# Interface changes in a minibinder against a DUF4382 domain-containing protein

The target is a DUF4382 domain-containing protein from Thiomicrorhabdus, and the binder is an 88-residue minibinder.

Target sequence: MKSVLTAGLLTLPILLTGCGGGSGSVDSTSTTGTLNLSLTDAPIDEASQVIVEFSGVSIKKQTEDTQPENTTSEATEEDTADSSEWVNITFDAPVSINLLDLQGSQNYKLLSGQELETGTYSEIRLHIHTDDQDGDLENYITLTEGGAQHEITIPSGLQTGLKVKGDITIPENGEAAFTIDFDVRKSIVVQGNGEYKLKPVLKLIQDELTGTISGSVATELLSTDTVGSQWSCSDDDVNSYNAAYLFSGITDPLVDISETGSEPLSTALVTANTEGVYQFEFGYVPAGEYQVAFTCNADAESYTETDDGQGNITMQANSGDDLQFIGTQTVTVTAGQTTPVTINAPAIEAPPAS

Starting binder sequence: MIENLREFLKNYEPELLYRFGRPIYRVKGDDGILRVKPREDNRVYVRYKSPDGRIYRATLEFDPEEYANMDDEELIERTAEGFEELLR

This is the structural model for those sequences.
Amino acid sequence: MKSVLTAGLLTLPILLTGCGGGSGSVDSTSTTGTLNLSLTDAPIDEASQVIVEFSGVSIKKQTEDTQPENTTSEATEEDTADSSEWVNITFDAPVSINLLDLQGSQNYKLLSGQELETGTYSEIRLHIHTDDQDGDLENYITLTEGGAQHEITIPSGLQTGLKVKGDITIPENGEAAFTIDFDVRKSIVVQGNGEYKLKPVLKLIQDELTGTISGSVATELLSTDTVGSQWSCSDDDVNSYNAAYLFSGITDPLVDISETGSEPLSTALVTANTEGVYQFEFGYVPAGEYQVAFTCNADAESYTETDDGQGNITMQANSGDDLQFIGTQTVTVTAGQTTPVTINAPAIEAPPAS
Amino acid sequence: MIENLREFLKNYEPELLYRFGRPIYRVKGDDGILRVKPREDNRVYVRYKSPDGRIYRATLEFDPEEYANMDDEELIERTAEGFEELLR
Repeated sequence: MKSVLTAGLLTLPILLTGCGGGSGSVDSTSTTGTLNLSLTDAPIDEASQVIVEFSGVSIKKQTEDTQPENTTSEATEEDTADSSEWVNITFDAPVSINLLDLQGSQNYKLLSGQELETGTYSEIRLHIHTDDQDGDLENYITLTEGGAQHEITIPSGLQTGLKVKGDITIPENGEAAFTIDFDVRKSIVVQGNGEYKLKPVLKLIQDELTGTISGSVATELLSTDTVGSQWSCSDDDVNSYNAAYLFSGITDPLVDISETGSEPLSTALVTANTEGVYQFEFGYVPAGEYQVAFTCNADAESYTETDDGQGNITMQANSGDDLQFIGTQTVTVTAGQTTPVTINAPAIEAPPAS
Repeated sequence: MIENLREFLKNYEPELLYRFGRPIYRVKGDDGILRVKPREDNRVYVRYKSPDGRIYRATLEFDPEEYANMDDEELIERTAEGFEELLR
């Protein structure tokens, strides 16, 4: 199945007419560059689909004479989205995306070769489509069992789009490439009435500053009555519970999921390839130092919820001793490189001579 | 060997946890860690980690009418009973 978006790069010029862009200043020709914008995810979950439908992208240009704004001042009474600062891109038709397909180095190209005026842009908004003219759900989750579609309610962010802040520099006659990481693990919450709601957790990543981790797990870890007998990593189920967790290199202790700072940066399923090698991949990893931790008990990932009495819910990791990382490996990621890593069984220490 | 999960449940309080917005009931004690995860269509996923570190997993299916009328405590007890039968 071929993506027409890749082929459309050659045949669909998205022109900002005459290099005179959306600034409205026509006394001189503005120079332009292009933007590639992609979407990725790295979920570990029990859902078979997480469908979100997008209608477009808005990108805010930062003007040269813009002073640091008083963030306490209300500029919201005037619609600043109507200013010439925003570039609004509406898709010809809404795009339905299964976020769970976007693991590892997989992505979906939201914008390909989009021509923009040279300069710095400071915010992206992803616009969600919620048209129910035919009664079909546009945004929903399908659990691994049952197959029923459960609506994902898009709360107050629907009218202004999903906000992603970050600096995007469009070079003159050049190309910029960025990826939005949509963290499904944290972005879907269940409220007390049983409804699924979107609480978006998005990050903006500059592609050229990233690399890939290509990992494998030694079979001893997966089949071992021999790894200290503390872990039984039976893979008797077609639904693998083997997962790799990515942490910054300074994270201590390692915890599984939290909104509070020691959490993993990303997760990846560990699955066997056609040759029986258990592999995982982290894509779009900023250059730097990391730890990769393996568990065969990812189904034990859990958290508690704390309600502050005003409807604000926070998550605190609480997998306890039930989820344990049974192998770790430090890794240095270099931009533009794929870094191989192998997670081996811990060495079995000889018993003391007594 | 798992000999009596129901006796284990009498001695320890369940904790309410979540994963992907779905509830998980965890009972943790000297006899291991039991996790009970309700799923759709009157099914319950159960995971037990014995003290020696062995992990057992099963999905139980209950009568729909009984399932609809169980509270959390009954659900946990009925799940442990069914799981013990599977492990024998």

The structures and the binding outcomes below were all computed with a model, and none were measured in the lab.

## 1. R19W + I33R

Both changes were made to the starting design, which was the first template. R19 sits on the binder's first strand, where it packed against target E301 and formed a salt bridge with it. I33, on the third strand, packed against target D321 and D322.

This design was predicted to bind much more weakly than the template. The model did not settle on a placement for the variant, so its new contacts can't be read. A likely contributor is that tryptophan has no charge to offer E301. I33R put a positive charge near two acids, and that did not rescue the prediction.

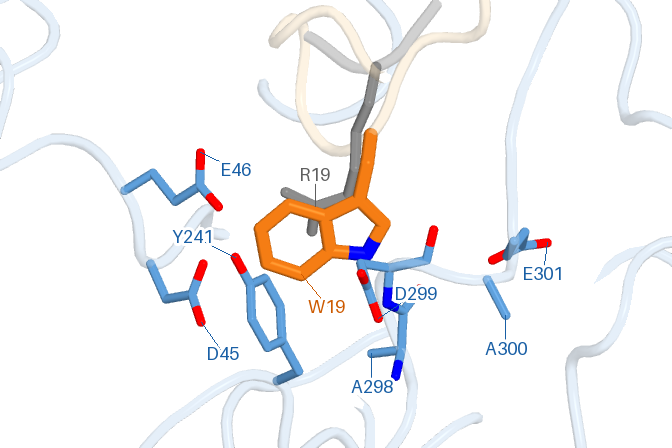
R19W in close-up, with the old side chain in gray, the new one in orange and target residues, including E46, D299 and E301, in blue. Throughout, dashed lines are the polar contacts of just the one model drawn; the text goes by what most predictions agree on, which may be fewer bonds.

## 2. F20I + K49R

The starting design was still the template. F20 lies in the loop after the first strand, and its ring packed against target A47, I141, V184 and I188, a largely greasy patch. K49, on the fourth strand, only grazed target D321, D322 and Q324.

Predicted affinity decreased sharply. Again the variant had no reliable placement. Isoleucine is smaller than phenylalanine and has no aromatic ring, so it probably filled the greasy patch less well. K49R kept the positive charge, so a loss of charge can't be the explanation there.

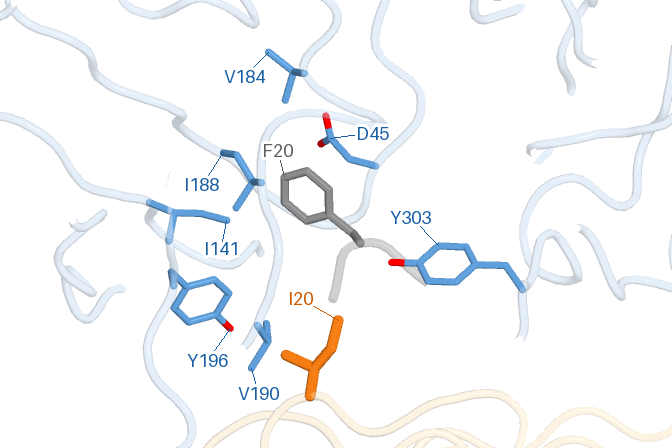
F20I laid onto the earlier design's pose, with target residues including I141, V184, I188 and Y196.

## 3. F20I + K49L

With the template unchanged, F20I was tried again, this time alongside leucine at position 49. The old contacts were the same: F20 in the greasy patch, and K49 loosely near D321, D322 and Q324 of the target.

The result was a poorer predicted binder than the template, though the drop was less severe than in design 2. The variant's position was too uncertain to list contacts. The loss of the F20 ring is the shared feature of the two designs and a plausible common cause, but neither design tested it alone.

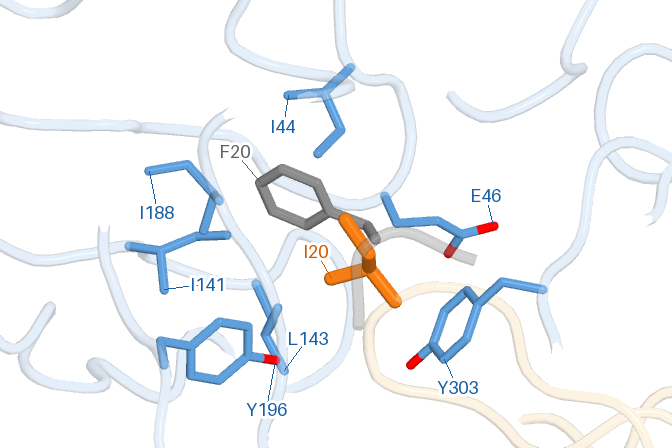
F20I in close-up, with target residues including I44, I141, L143 and I188.

## 4. K28G + E40K

These changes also went onto the starting design. K28, on the second strand, held a salt bridge with target D321. E40, on the third strand, packed against target L143 and hydrogen-bonded to H150.

The design was predicted to bind far more weakly. No trustworthy pose came out, so what G28 and K40 did is unknown. Glycine has no side chain with which to answer D321, which probably hurt. E40K reversed a charge at the same time, and the two effects can't be separated.

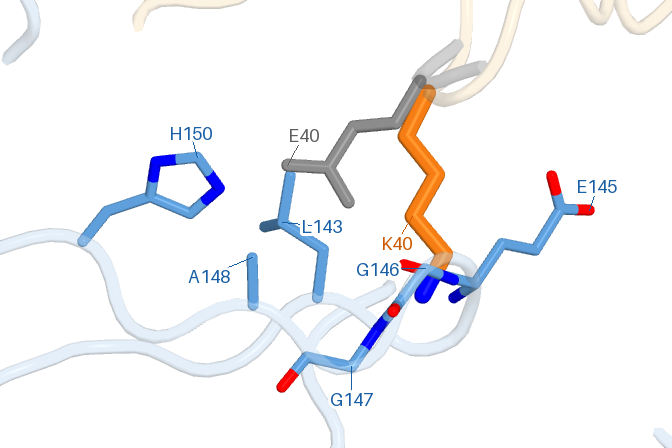
E40K laid onto the earlier design's pose, with target residues including L143, E145 and H150.

## 5. R35G + R57N

The template was still the starting design. R35, on the third strand, formed a salt bridge with target D322, hydrogen-bonded to S302 and to the backbone of A300, and packed against A300 and D322. R57, on the fifth strand, formed a salt bridge with target D299, packed against Y241 and hydrogen-bonded to the backbone of C296.

Predicted affinity fell by a large margin. The model gave no dependable placement for the variant. The simplest inference is charge: two arginines facing target acids were replaced by residues that carry none.

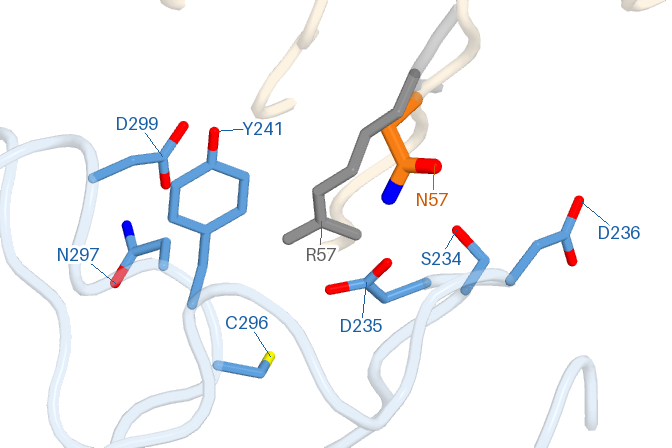
R57N in close-up, with target residues including D235, Y241, C296 and D299.

## 6. L9A + L87H

Both positions lie in binder helices, L9 in the first and L87 in the third. Neither leucine had a steady contact with the target in the starting design.

This design was predicted to bind more tightly than the template, so it became the new template, and L9A and L87H were carried forward. Neither A9 nor H87 touched the target steadily either. Elsewhere, R57 now also packed against target D299, while I55 lost its packing on N297. These small shifts don't explain the gain, and the two changes were never separated.

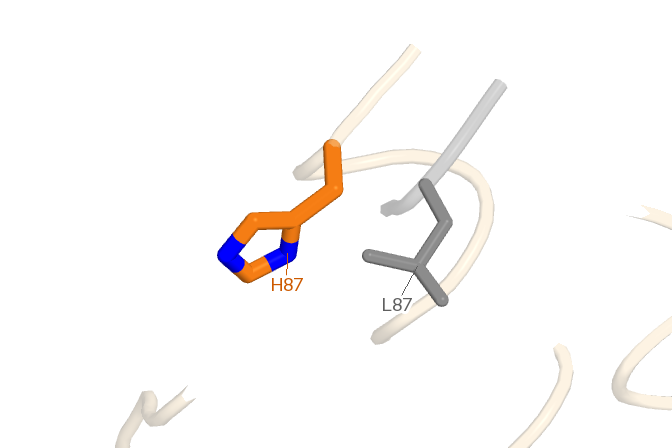
L87H in close-up, with no target residue close enough to be drawn.

## 7. G21A + R22K

In the new template, the backbone of G21, in the loop after the first strand, hydrogen-bonded to target Y303. Next to it, at the start of the second strand, R22 formed a salt bridge with target E46 and packed against L143.

The change made a much poorer predicted binder, and the template stayed as it was. A21 packed against target V190 in place of the hydrogen bond to Y303. K22 kept its positive charge but paired with E145 instead of E46, and it lost the L143 contact. Since the charge was preserved, charge alone does not account for the drop.

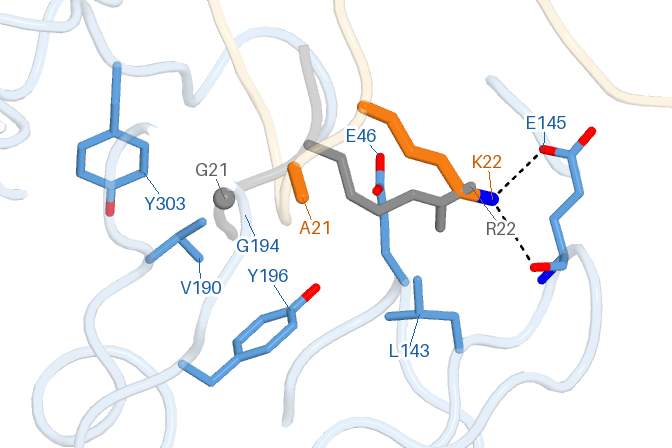
R22K and G21A in close-up, with target residues including E46, L143, E145 and Y303.

## 8. R39L + Y45F

R39, on the third strand, packed against target E145 in this template. Y45, on the fourth, packed against target Y241 and hydrogen-bonded to D299.

Predicted affinity was essentially unchanged, and the template was kept. L39 still packed against E145. F45 sat only loosely near Y241 and D299, having no hydroxyl with which to hydrogen-bond. The model seems to tolerate this pair of changes, perhaps because phenylalanine keeps the aromatic ring and leucine keeps the packing.

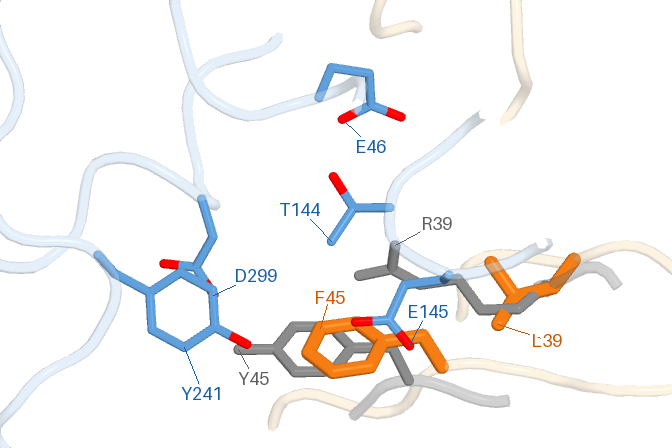
Y45F and R39L in close-up, with target residues including E145, Y241 and D299.

## 9. E15T + E40N

E15, on the first strand, hydrogen-bonded to target N318. E40, on the third, packed against target G146 and hydrogen-bonded to H150.

This was a poorer predicted binder than the template, which stayed in place. T15 had no steady contact with the target, and N40 merely came near H150. Both replacements are shorter and uncharged, so the loss of two polar contacts is a reasonable explanation, with the blame shared between them.

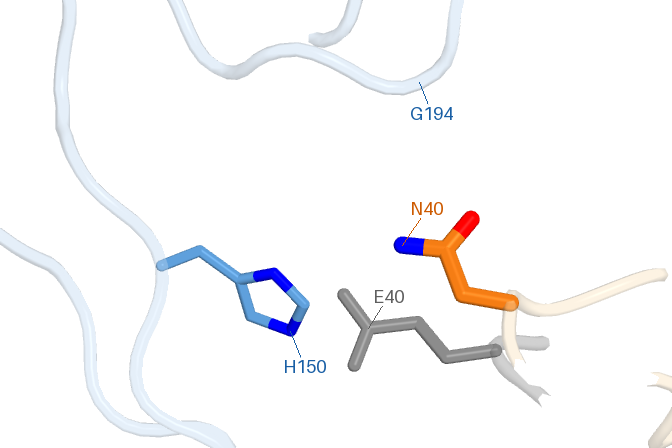
E40N, with the old binder laid onto the new pose, and target residues H150 and G194.

## 10. E15Y + Y45I

The template was the same as before, with E15 hydrogen-bonded to target N318, and Y45 packed against target Y241 and hydrogen-bonded to D299.

The design was predicted to bind much more weakly. Y15 packed against target T304 rather than bonding to N318, and I45 moved its packing to E145. Isoleucine has neither the hydroxyl nor the ring of tyrosine. Design 8 kept the ring and held its prediction, so the ring may be what matters at 45, although E15Y could equally be at fault.

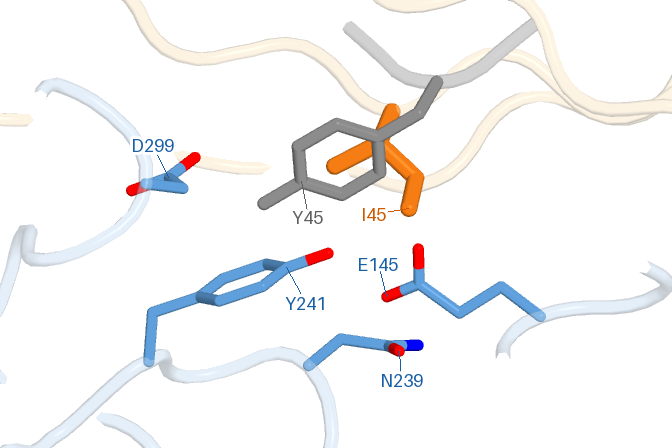
Y45I in close-up, with target residues E145, N239, Y241 and D299.

## 11. Y18W + R47K

Y18, on the first strand, paired backbone to backbone with target Y303, and its side chain packed against Y303 and E305. R47, on the fourth strand, formed a salt bridge with target D299, hydrogen-bonded to N297 and to the backbone of D322, and packed against N297.

Predicted affinity decreased, and the template was retained. W18 kept the backbone pairing but packed against E305 and M315 instead of Y303. K47 kept the D299 salt bridge and the N297 hydrogen bond and lost the rest. The contacts don't show which change was responsible.

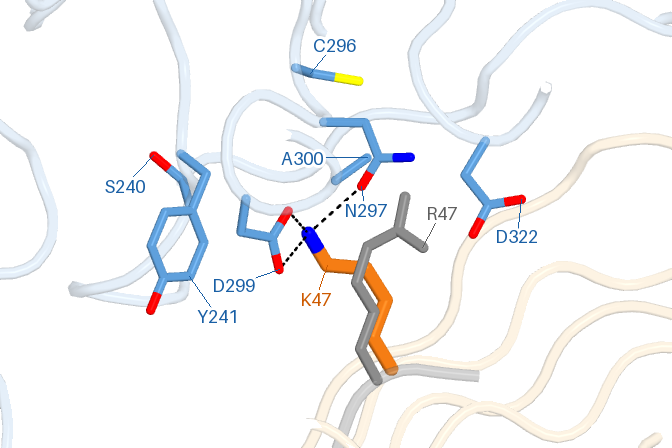
R47K in close-up, with target residues including N297, D299 and D322.

## 12. F20L + I55S

In the template, F20 packed against target I44, E46, I141, L143 and I188. I55, on the fifth strand, was only loosely near target S232, S234, D235 and N297.

The design was predicted to bind more weakly. L20 kept I44, E46 and L143 but lost I141 and I188, while its backbone gained a hydrogen bond to Y196. S55 stayed loosely near Q230 and S232. The smaller, non-aromatic leucine probably covered less of the greasy patch, with I55S as a possible second cause.

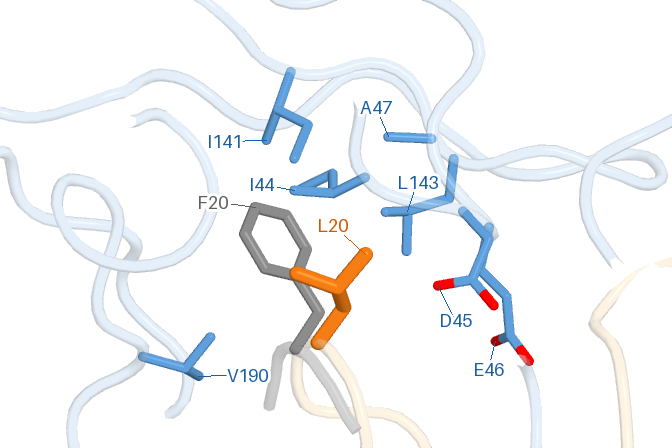
F20L in close-up, with target residues including I44, E46, I141 and L143.

## 13. R47S + R57K

R47 had the contacts described in design 11. R57 formed salt bridges with target D235 and D299, packed against Y241 and D299, and hydrogen-bonded to the backbone of C296.

This was a far better predicted binder than the template, and it became the new one, carrying R47S and R57K alongside L9A and L87H. S47 hydrogen-bonded to D299. K57 hydrogen-bonded to N242 and kept its bond to the backbone of C296. Both salt bridges of R57 were gone, so the contacts at these two positions don't explain so large a gain, and the changes were not tested apart.

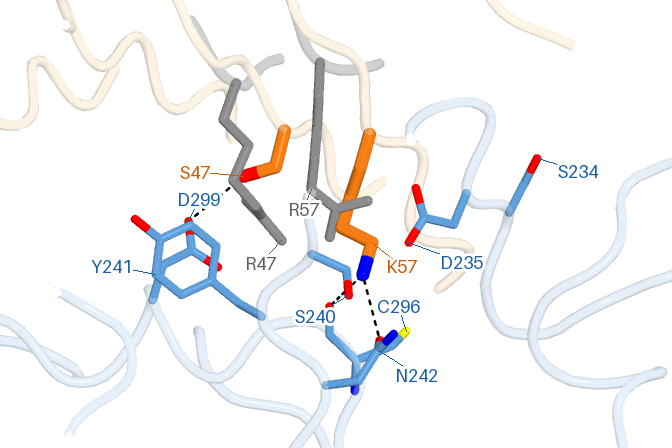
R57K and R47S in close-up, with target residues including D235, N242, C296 and D299.

## 14. R19K + R39N

In the new template, R19 formed salt bridges with target D45, E46 and E301, packed against E46 and D299, and hydrogen-bonded to the backbone of A298 and E301. R39 now formed a salt bridge with target E46 and a hydrogen bond to Y241.

Predicted affinity decreased, so the template did not change. K19 kept its salt bridges with E46 and E301 but lost the one with D45. N39 packed against T144. Asparagine is uncharged and can't replace a salt bridge to E46, which is a likely part of the loss.

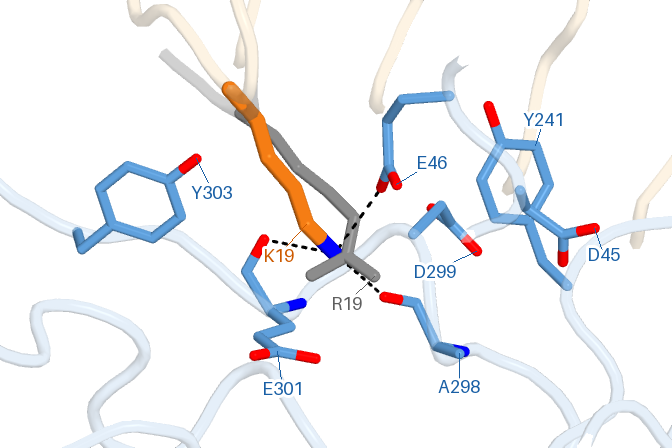
R19K in close-up, with target residues including D45, E46, A298 and E301.

## 15. R39V + I55N

R39 again started from its salt bridge with target E46 and its hydrogen bond to Y241. I55 now packed against target C296, N297 and Q324.

The design was predicted to bind much more weakly than the template. V39 packed against E145. N55 hydrogen-bonded to S232 and S234 but no longer packed as I55 had. The likely reason is a lost charge at 39 together with lost greasy surface at 55, which the new hydrogen bonds did not offset.

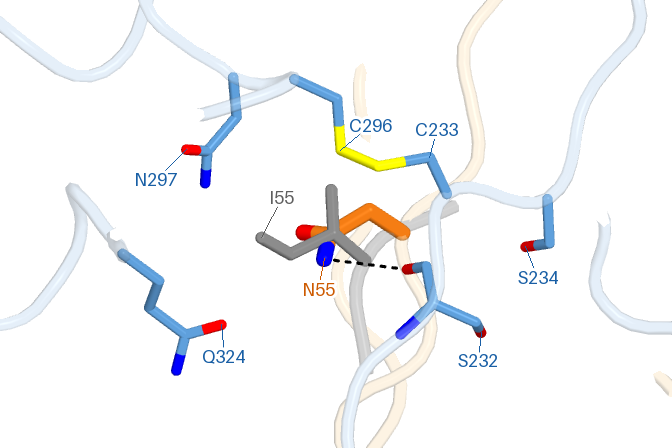
I55N in close-up, with target residues including S232, S234, C296 and N297.

## 16. L16V + S47D

L16, on the first strand, lay only loosely near target T304. S47 hydrogen-bonded to target D299.

This was a much poorer predicted binder, and the template stood. V16 had no steady contact. D47 placed a negative charge close to the negative D299, and that repulsion is the most plausible cause, though L16V came with it.

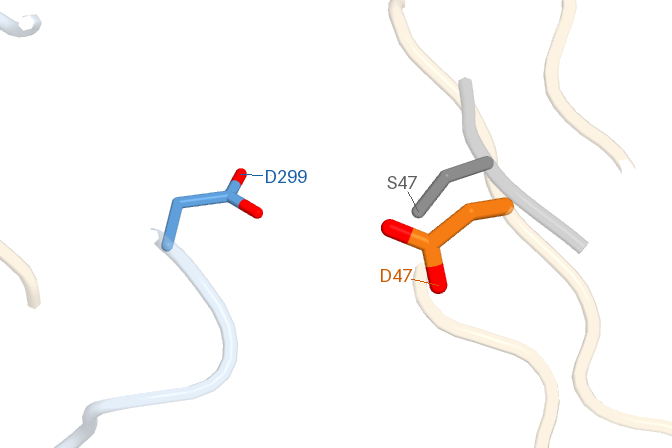
S47D in close-up, with target residue D299.

## The best design

The best predicted binder was design 13, which carries L9A, L87H, R47S and R57K. It was predicted to bind far more tightly than the starting design.

Best binder sequence: MIENLREFAKNYEPELLYRFGRPIYRVKGDDGILRVKPREDNRVYVSYKSPDGRIYKATLEFDPEEYANMDDEELIERTAEGFEELHR

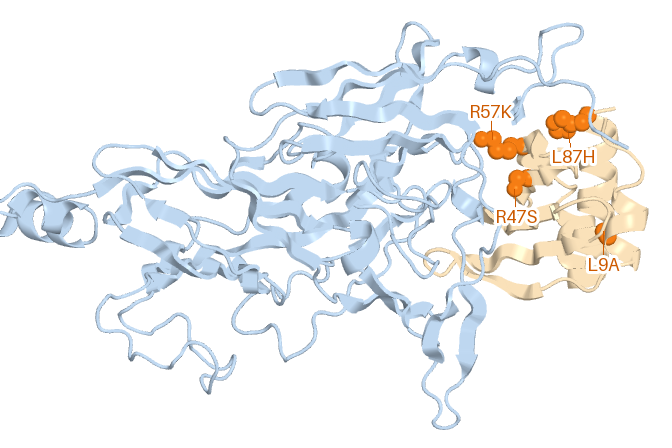
The whole final complex, with the target in pale blue, the binder in pale orange and the side chains that differ from the start as orange spheres.

## What this target wants from a binder

The target's face is rich in acids, and the predictions favor positive side chains opposite them: R19 near D45, E46 and E301, R22 near E46, and K28 and R35 near D321 and D322. Every replacement tried at these positions lowered the prediction, even lysine at 19 and 22, though always with a second change alongside.

At position 20 the predictions favor phenylalanine, set among I44, I141, L143 and I188. Isoleucine and leucine both did worse, again never alone. Position 55 appears to prefer a greasy residue over serine or asparagine. Position 45 seems to want an aromatic ring, and E15 and E40 are best left as they are.

Near D299, serine at 47 and lysine at 57 came with the largest predicted gain, while aspartate at 47 is best avoided. Position 39 is less settled: leucine was tolerated in the earlier template, but asparagine and valine accompanied losses in the later one, where R39 reached E46. The helix changes L9A and L87H are worth keeping, although their contacts give no reason why.